# Design review: a minibinder against hemerythrin

The target is hemerythrin from Burkholderiales.

Target sequence: MHTAAAPQDLTWTDAFLVGYDPMDVTHREFVDILGALLKADDEQMLAHLQALIEHSERHFSQEEHYMNSTAFPARECHTNEHNAVLGSMRDVAAYLQNGGDPSEARRLAAELARWFPSHTDYLDASLAQWVAKKQLGAVPIVVRRGMANHEAD

Starting binder sequence: QREFGGVVELWAIIYERRLRNTAAAAELLAREMPDDPDVSAEEVEAYLEYAEILRRRAEELRRELQ

The two are predicted to dock like this:
């Protein structure tokens, strides 16, 4: 397994689409806010992280609603990841509020940028397709698999 | 010098452990999902692939934290 360099930049591409409009809108907002955090100056780091936390709280709560209303089989797996991400963000925000070094927020932001494409490709795409099967009777656009599953070297 | 406030080291250690736990949960889910008639083989395979991705990232983080 090859370790990729930590992302230094994150911008929206259509590769992130999961095919359920409310989730796609919220995911684009997440990418925009995280992208801004990746580029934030030290003085603005806490404010950008707080914006990401507030967005993520709404974002994950919305997804929890979709999972509960459709009895999504992988709800616990999703919820565990959401809690890990939120917990990490809150811990780093508290660290910064107490005068901590902004470099730890940069490390967190890079980790989130690595995390989000895989989370979207595997978990959120699965949820979007499930919601379409249960609520609308329609199949969303073809779910994309992340390229991170290449094993050959 | 001021590199490890307890909060910073804890978030990364906790996150690494959660990646491993999520990978294990995804594998368990993949074993149970075929019992649901609405679940496709593609969905099962996706969770197995994701578990492998998470385990690899957790191992990378473990090495970085050493």

Nothing here is measured; every structure and every effect on binding is a computed prediction.

## E43→D/R57→W

The starting design is the first reference. On its second helix, E43 forms a salt bridge with target K133, and R57 forms another with target E111 while lying against R114. On this prediction, the two swaps would weaken binding, and neither is kept. The variant has no reliable placement on the target. A shorter acid and an uncharged ring may compromise both bridges, but their effects cannot be separated.

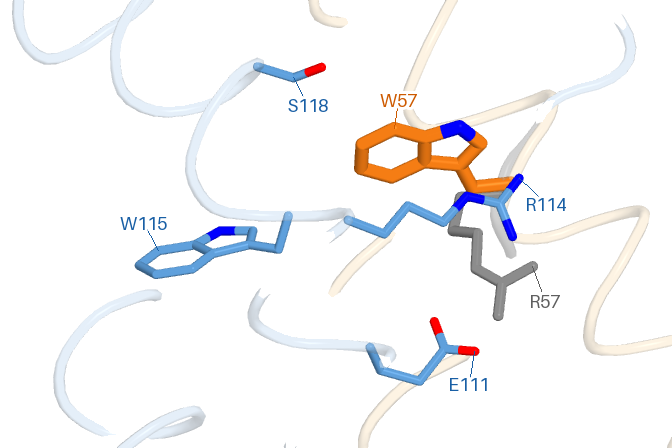
Binder R57→W beside target E111, R114, W115 and S118, with the old side chain gray, the new one orange and the target residues blue. Dashes in these pictures mark polar contacts in a single prediction; the description keeps to bonds found in a majority of the models.

## Y15→R

Y15, on the binder's first helix, rests against target A84 and E111. Judged against the reference, arginine confers much poorer predicted binding and is dropped. No clear binding mode emerges. Arginine could in principle pair with target E111, so the result suggests that ring packing matters more here than an opposite charge.

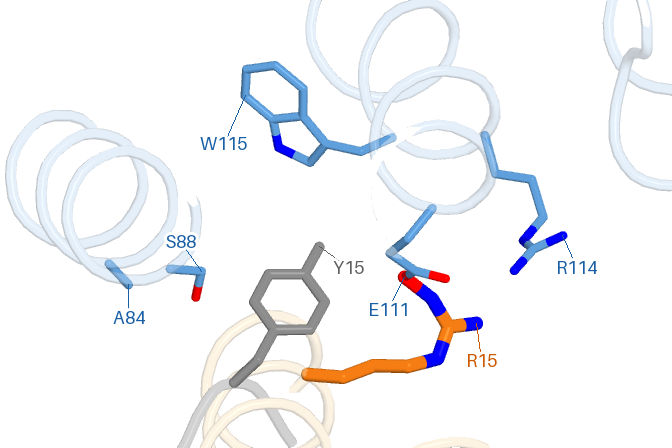
Binder Y15→R with target A84, S88, E111, R114 and W115.

## Y15→A/R57→E

Binder Y15 and R57 approach target E111 from different helices. With both swapped, predicted binding weakens, and the reference stands. The modelled complex is uncertain. Alanine gives up the ring and glutamate puts an acid near target E111, so either could be responsible.

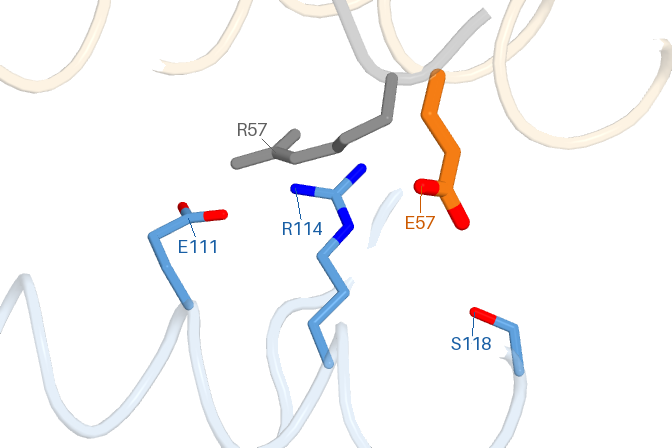
Binder R57→E with target E111, R114 and S118.

## W11→D/A46→Q

W11 on the binder's first helix lies against target S88, D91, V92 and L108, while A46 on the second only grazes target Y122. The sequence containing both swaps is predicted to bind far more loosely and is set aside. Its contacts cannot be trusted. Trading a large ring for a small acid on a partly hydrophobic patch is the likelier cause, though A46→Q may contribute.

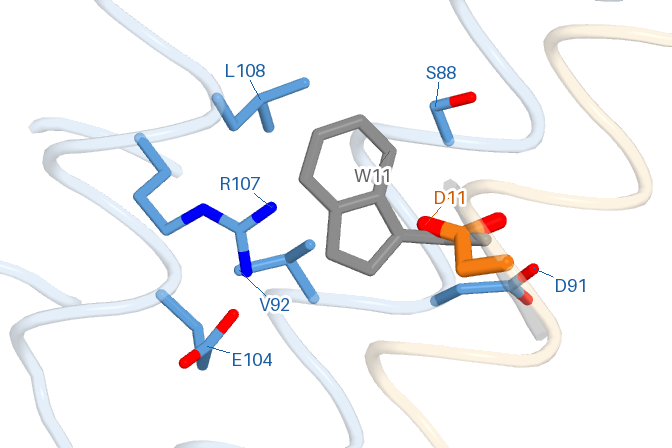
Binder W11→D among target residues including S88, D91, V92 and L108.

## Y50→M

From the binder's second helix, Y50 hydrogen-bonds to target E81 and nestles among S118, H119, Y122 and L123. Modelled with the target, the methionine variant appears a much weaker binder, so tyrosine stays. No dependable pose is found. Methionine remains hydrophobic, which suggests that this site needs the ring's shape, its hydroxyl or both.

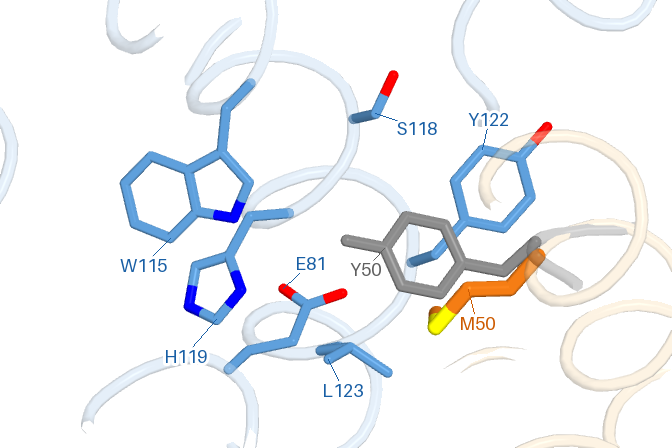
Binder Y50→M, laid onto the reference pose, with target E81, W115, S118, H119, Y122 and L123.

## D36→T/Y47→F

D36, in the loop between the binder's helices, brushes target P73 and W130. Y47 on the second helix contacts target A74 and L123 and hydrogen-bonds to S126. On this prediction, the swaps would leave binding about the same, and they are not adopted. T36 still skims target P73, and F47 keeps target A74 and L123 but loses S126. The hydroxyl therefore looks dispensable, unless the loop swap offsets its loss.

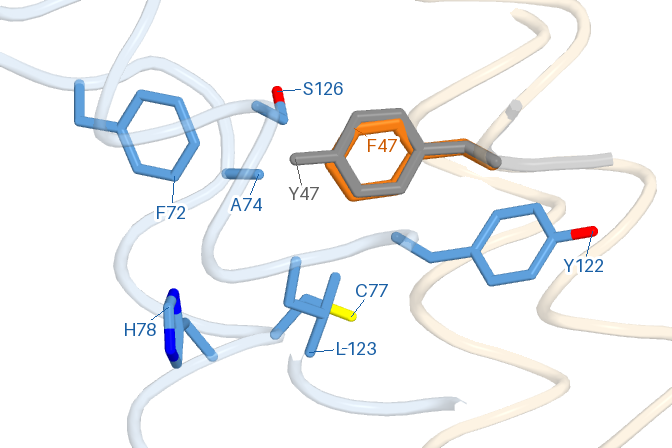
Binder Y47→F among target residues including A74, H78, L123 and S126.

## V39→I/L61→V

Binder loop residue V39 lightly touches target P73 and W130, and L61, late in the second helix, leans on target E111. Judged against the reference, the pair confers diminished predicted binding and is discarded. The pose is too uncertain to show why. Valine is shorter than leucine and less suited to a helix, a possible cost that this variant does not isolate.

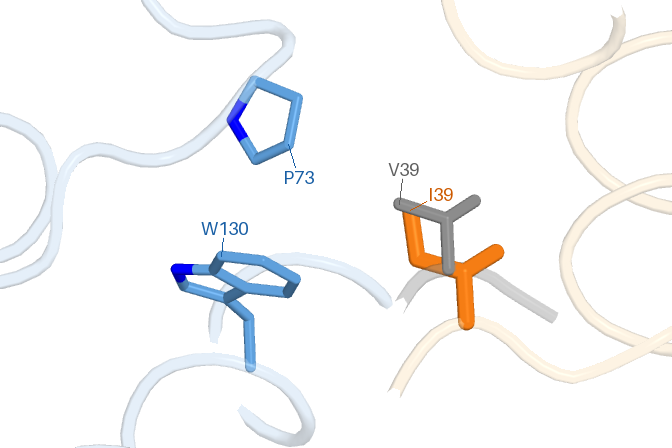
Binder V39→I with target P73 and W130.

## R2→T

R2, near the binder's N-terminus, makes no lasting contact with the target. With threonine there, predicted binding holds about steady, and the reference is retained. T2 also stays clear of the target, which probably explains the result. Binder V8 loses its contact with target Y95 at no evident cost.

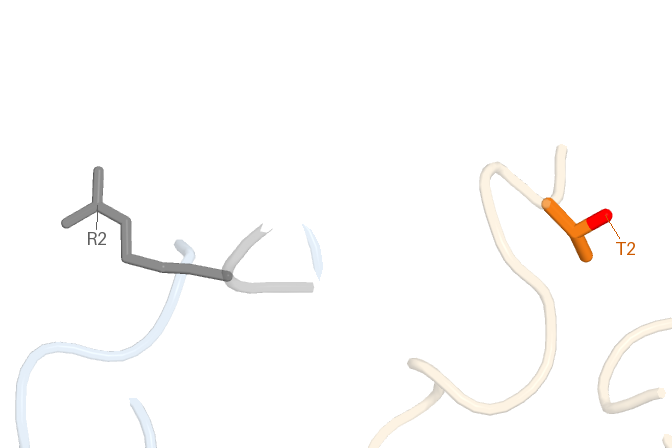
Binder R2→T, with the old binder laid onto the new pose and no target residue close enough to draw.

## Y15→L/Y50→F

Binder Y15 meets target A84 and E111, and binder Y50 hydrogen-bonds to target E81. The sequence containing these swaps is expected to bind far more loosely, so both tyrosines remain. It settles into no convincing pose. The missing ring at 15 and the missing hydroxyl at 50 are both plausible causes.

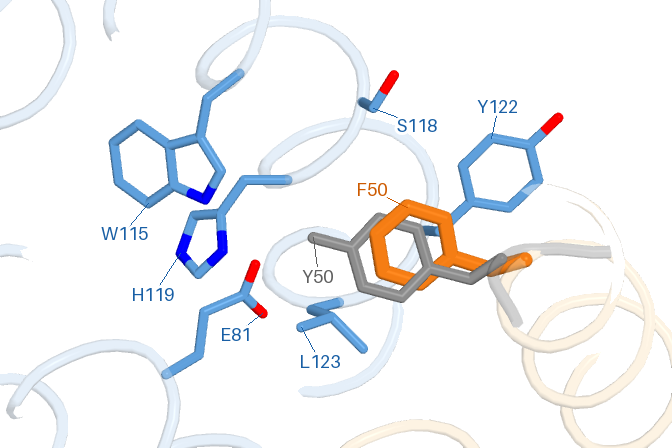
Binder Y50→F among target residues including E81, H119, Y122 and L123.

## E49→Y/R56→T

On the binder's second helix, E49 lies against target Y122 and hydrogen-bonds to it, while R56 touches target M1. Modelled in complex, this variant seems a weaker binder and goes no further. Its new contacts are unresolved. Losing the carboxylate that partners target Y122 may matter, as may placing a β-branched threonine in the helix.

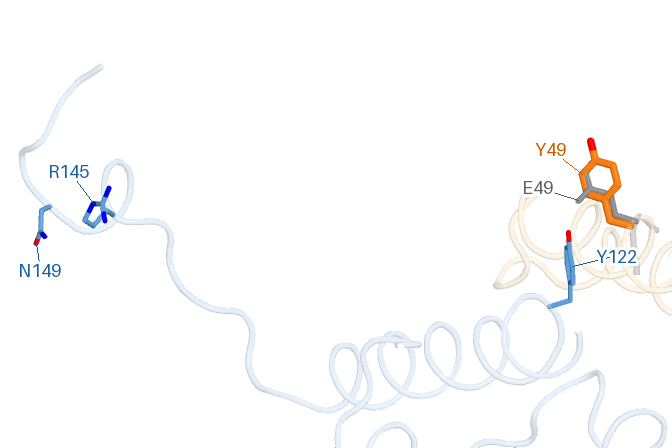
Binder E49→Y with target Y122, R145 and N149.

## V8→I

V8, early in the binder's first helix, touches target Y95 and E104. On this prediction, isoleucine would make little difference to binding, and valine stays. I8 keeps target E104 but not Y95, so this end of the interface apparently tolerates an extra carbon without profiting from it.

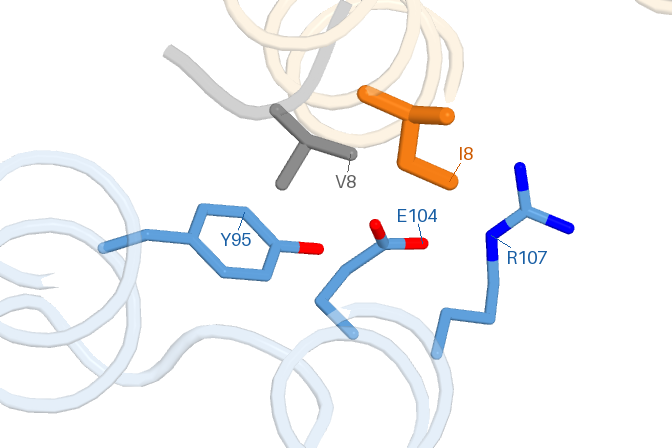
Binder V8→I with target Y95, E104 and R107.

## Y50→S/I53→L

Binder Y50 and I53 sit a helical turn apart, both against target Y122, and Y50 also bonds to target E81. Judged against the reference, the swaps confer greatly diminished predicted binding and are rejected. No credible pose results. Serine has a hydroxyl but lacks tyrosine's reach and bulk. Given Y50→M, position 50 is the main suspect, although I53→L is not tested alone.

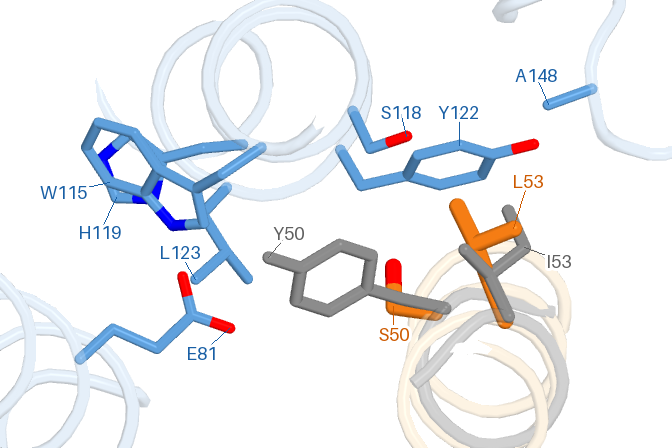
Binder Y50→S/I53→L, laid onto the reference pose, with target residues including E81, H119, Y122 and L123.

## Y47→F/L54→K

Binder Y47 contacts target A74, L123 and S126, while L54, further along the second helix, just reaches target E81. With both swaps, predicted binding weakens, and the reference is unchanged. The model leaves the contacts in doubt. Since Y47→F is tolerated alongside D36→T, suspicion falls on the lysine, which may disturb packing between the binder's helices.

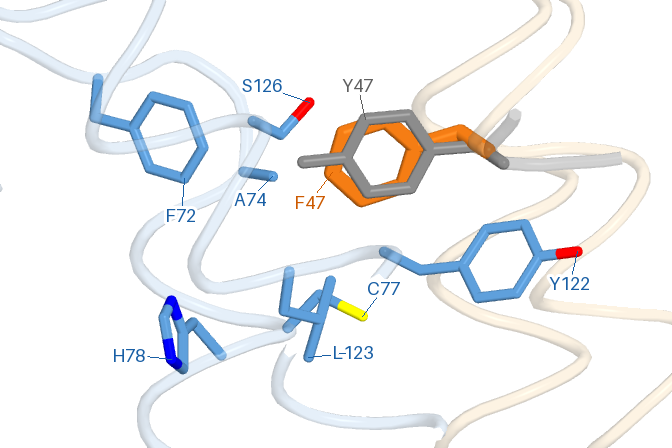
Binder Y47→F with nearby target residues including A74, C77, L123 and S126.

## L19→I

L19 lies in the binder's first helix and has no persistent target contact. The sequence containing isoleucine is predicted to bind far more tightly and becomes the new reference.

I19 makes no persistent contact either, but the pose shifts. Binder F4 and V7 now press against target E104, and V7 adds a backbone hydrogen bond to it. In exchange, binder V7 and V8 leave target Y95, and V8 also leaves E104. The benefit seems indirect: different branching at 19 may alter how the first helix sits and so reseat the N-terminal end.

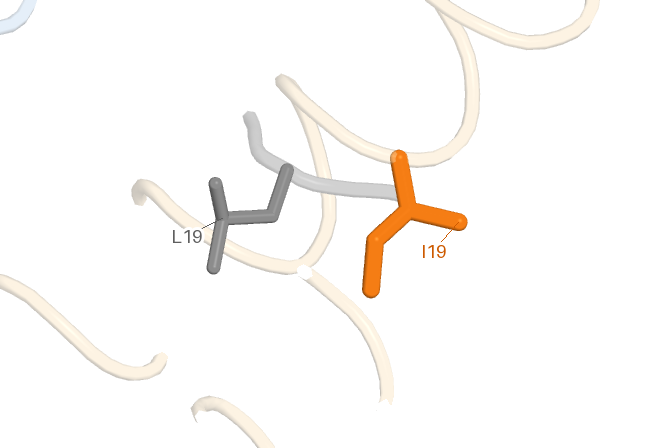
Binder L19→I, with the old binder laid onto the new pose and no target residue near enough to show.

## E32→T

In the new reference, E32 on the binder's first helix has only a glancing contact with target P73. Modelled with the target, the threonine variant appears a much weaker binder and is dropped. T32 has no stable contact, and the pose moves. Binder F4 and V7 lose target E104, although V8 regains it and W11 picks up target V92. Threonine's poorer fit to a helix may unsettle the arrangement reached with I19.

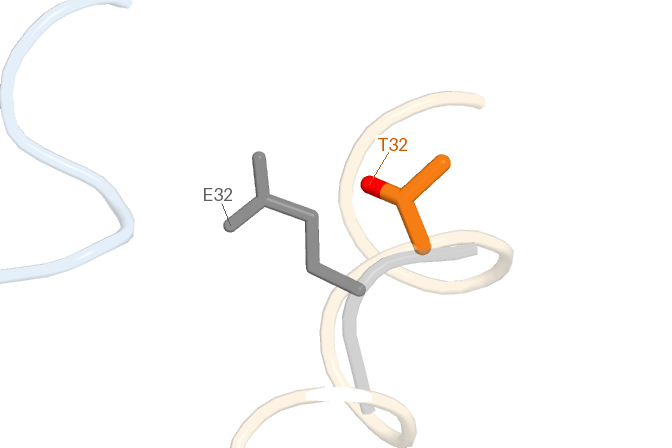
Binder E32→T, with the old binder overlaid on the new pose and no target residue within drawing range.

## L29→T

L29 on the binder's first helix rests on target P73. On this prediction, threonine would make binding much weaker, so leucine stays. T29 touches target A74 instead, and the binder shifts, with F4 losing target Y95 and V7 losing target R107 and its hydrogen bond to E104. A smaller, more polar side chain probably covers the proline ring less well, with effects along the whole helix.

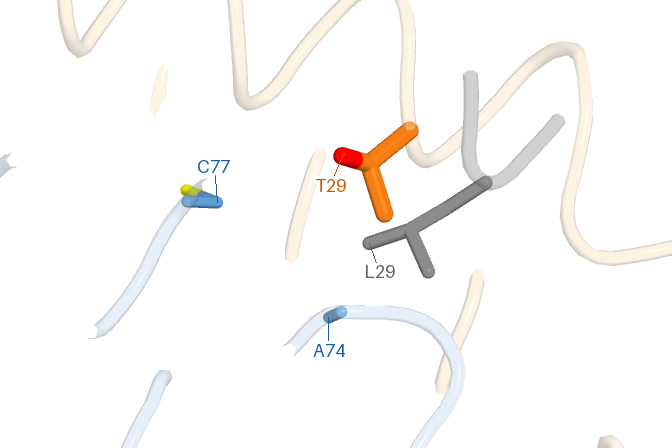
Binder L29→T beside target A74 and C77, with the old binder laid onto the new pose.

## N21→Y

N21, midway along the binder's first helix, skims target C77 and N80. Judged against the reference, tyrosine confers far poorer predicted binding and is not kept. Y21 finds no steady partner, and in the shifted pose binder F4 and V7 again part from target E104. The ring may be too bulky for the reference arrangement.

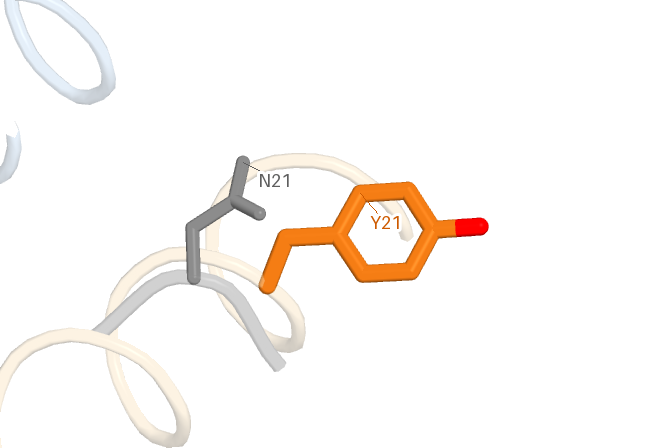
Binder N21→Y, with the old binder superposed on the new pose and no target residue close enough to appear.

## F4→V/V7→D

F4, just ahead of the binder's first helix, spreads over target D91, V92, Y95 and E104. Binder V7 contacts target E104, R107 and L108. With both swapped, predicted binding weakens sharply, and the reference holds. Neither new residue keeps a stable contact, the pose shifts, and binder L10 and W11 lose interactions with target S88. Removing the ring and placing an acid near target E104 could each contribute.

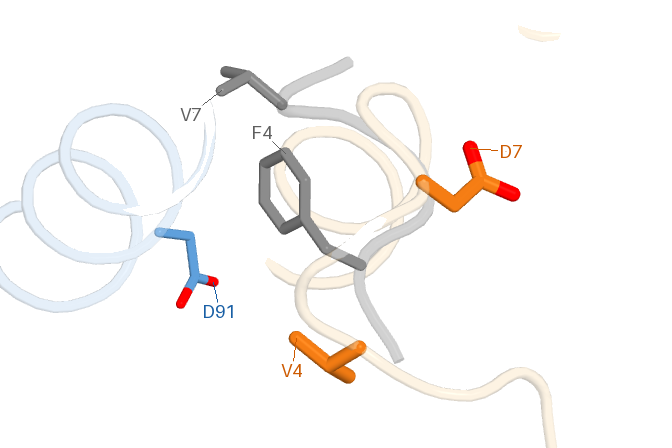
Binder F4→V/V7→D near target D91, with the old binder laid onto the new pose.

## A23→L/V39→I

A23 on the binder's first helix has no steady target contact, and loop residue V39 lies against target W130. The sequence containing both swaps is predicted to bind more tightly and becomes the reference.

L23 stays off the target, while I39 rests on target P73. Binder R18 gains contacts with target C77 and N80, including a hydrogen bond to the C77 backbone. Leucine may steady the helix, or isoleucine may seat the loop better, but neither can be credited alone. V39→I also appears in an unfavorable variant, with L61→V and without I19, so it is no guarantee of improvement.

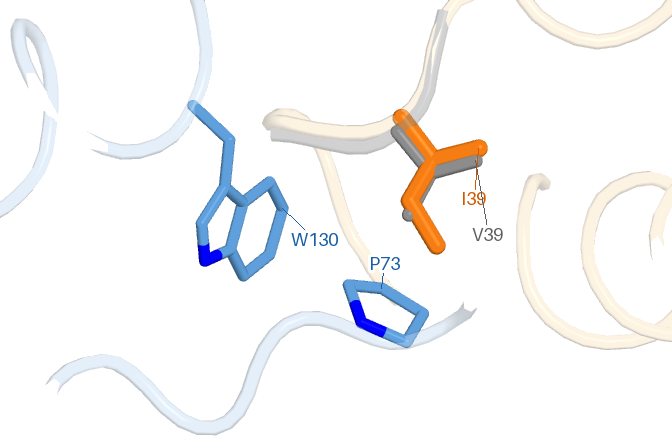
Binder V39→I next to target P73 and W130.

## L19→I/A23→L/V39→I together

The best design overall carries these three swaps. Its predicted binding is far better than that of the start, and its interface is modelled with confidence.

Final sequence: QREFGGVVELWAIIYERRIRNTLAAAELLAREMPDDPDISAEEVEAYLEYAEILRRRAEELRRELQ

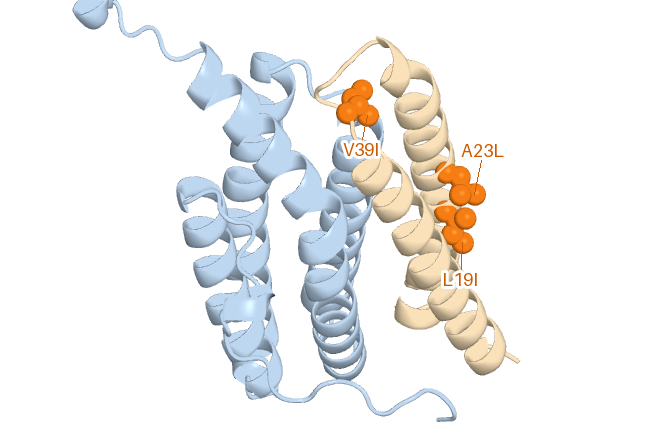
The whole final complex, with the target pale blue, the binder pale orange and the side chains of L19→I/A23→L/V39→I as orange spheres.

## What this target wants from a binder

The predictions favor aromatic side chains on both binder helices. W11 covers target V85, L108, L112 and W115 and hydrogen-bonds to S88. Y15 bonds to target E111, and Y50 to target E81 while fitting against H119, Y122 and L123. Single swaps support both tyrosines, whereas the case for W11 rests on its contacts and a paired swap. At binder position 47, a ring without the hydroxyl appears sufficient.

Around these, the models favor hydrophobic F4 and V7 near target E104, and L29 on target P73. The binder's charged residues have matching partners: R18 with target E81, D38 with target K134, E49 with target Y122 and R57 with target E111, although none is tested alone.

The predictions argue against removing the interface rings, putting acids at binder positions 7, 11 or 57, or using threonine at 29 or 32 or tyrosine at 21. Positions with little or no target contact deserve care too: the largest predicted gain comes from isoleucine at 19, apparently through the way it seats the rest of the binder.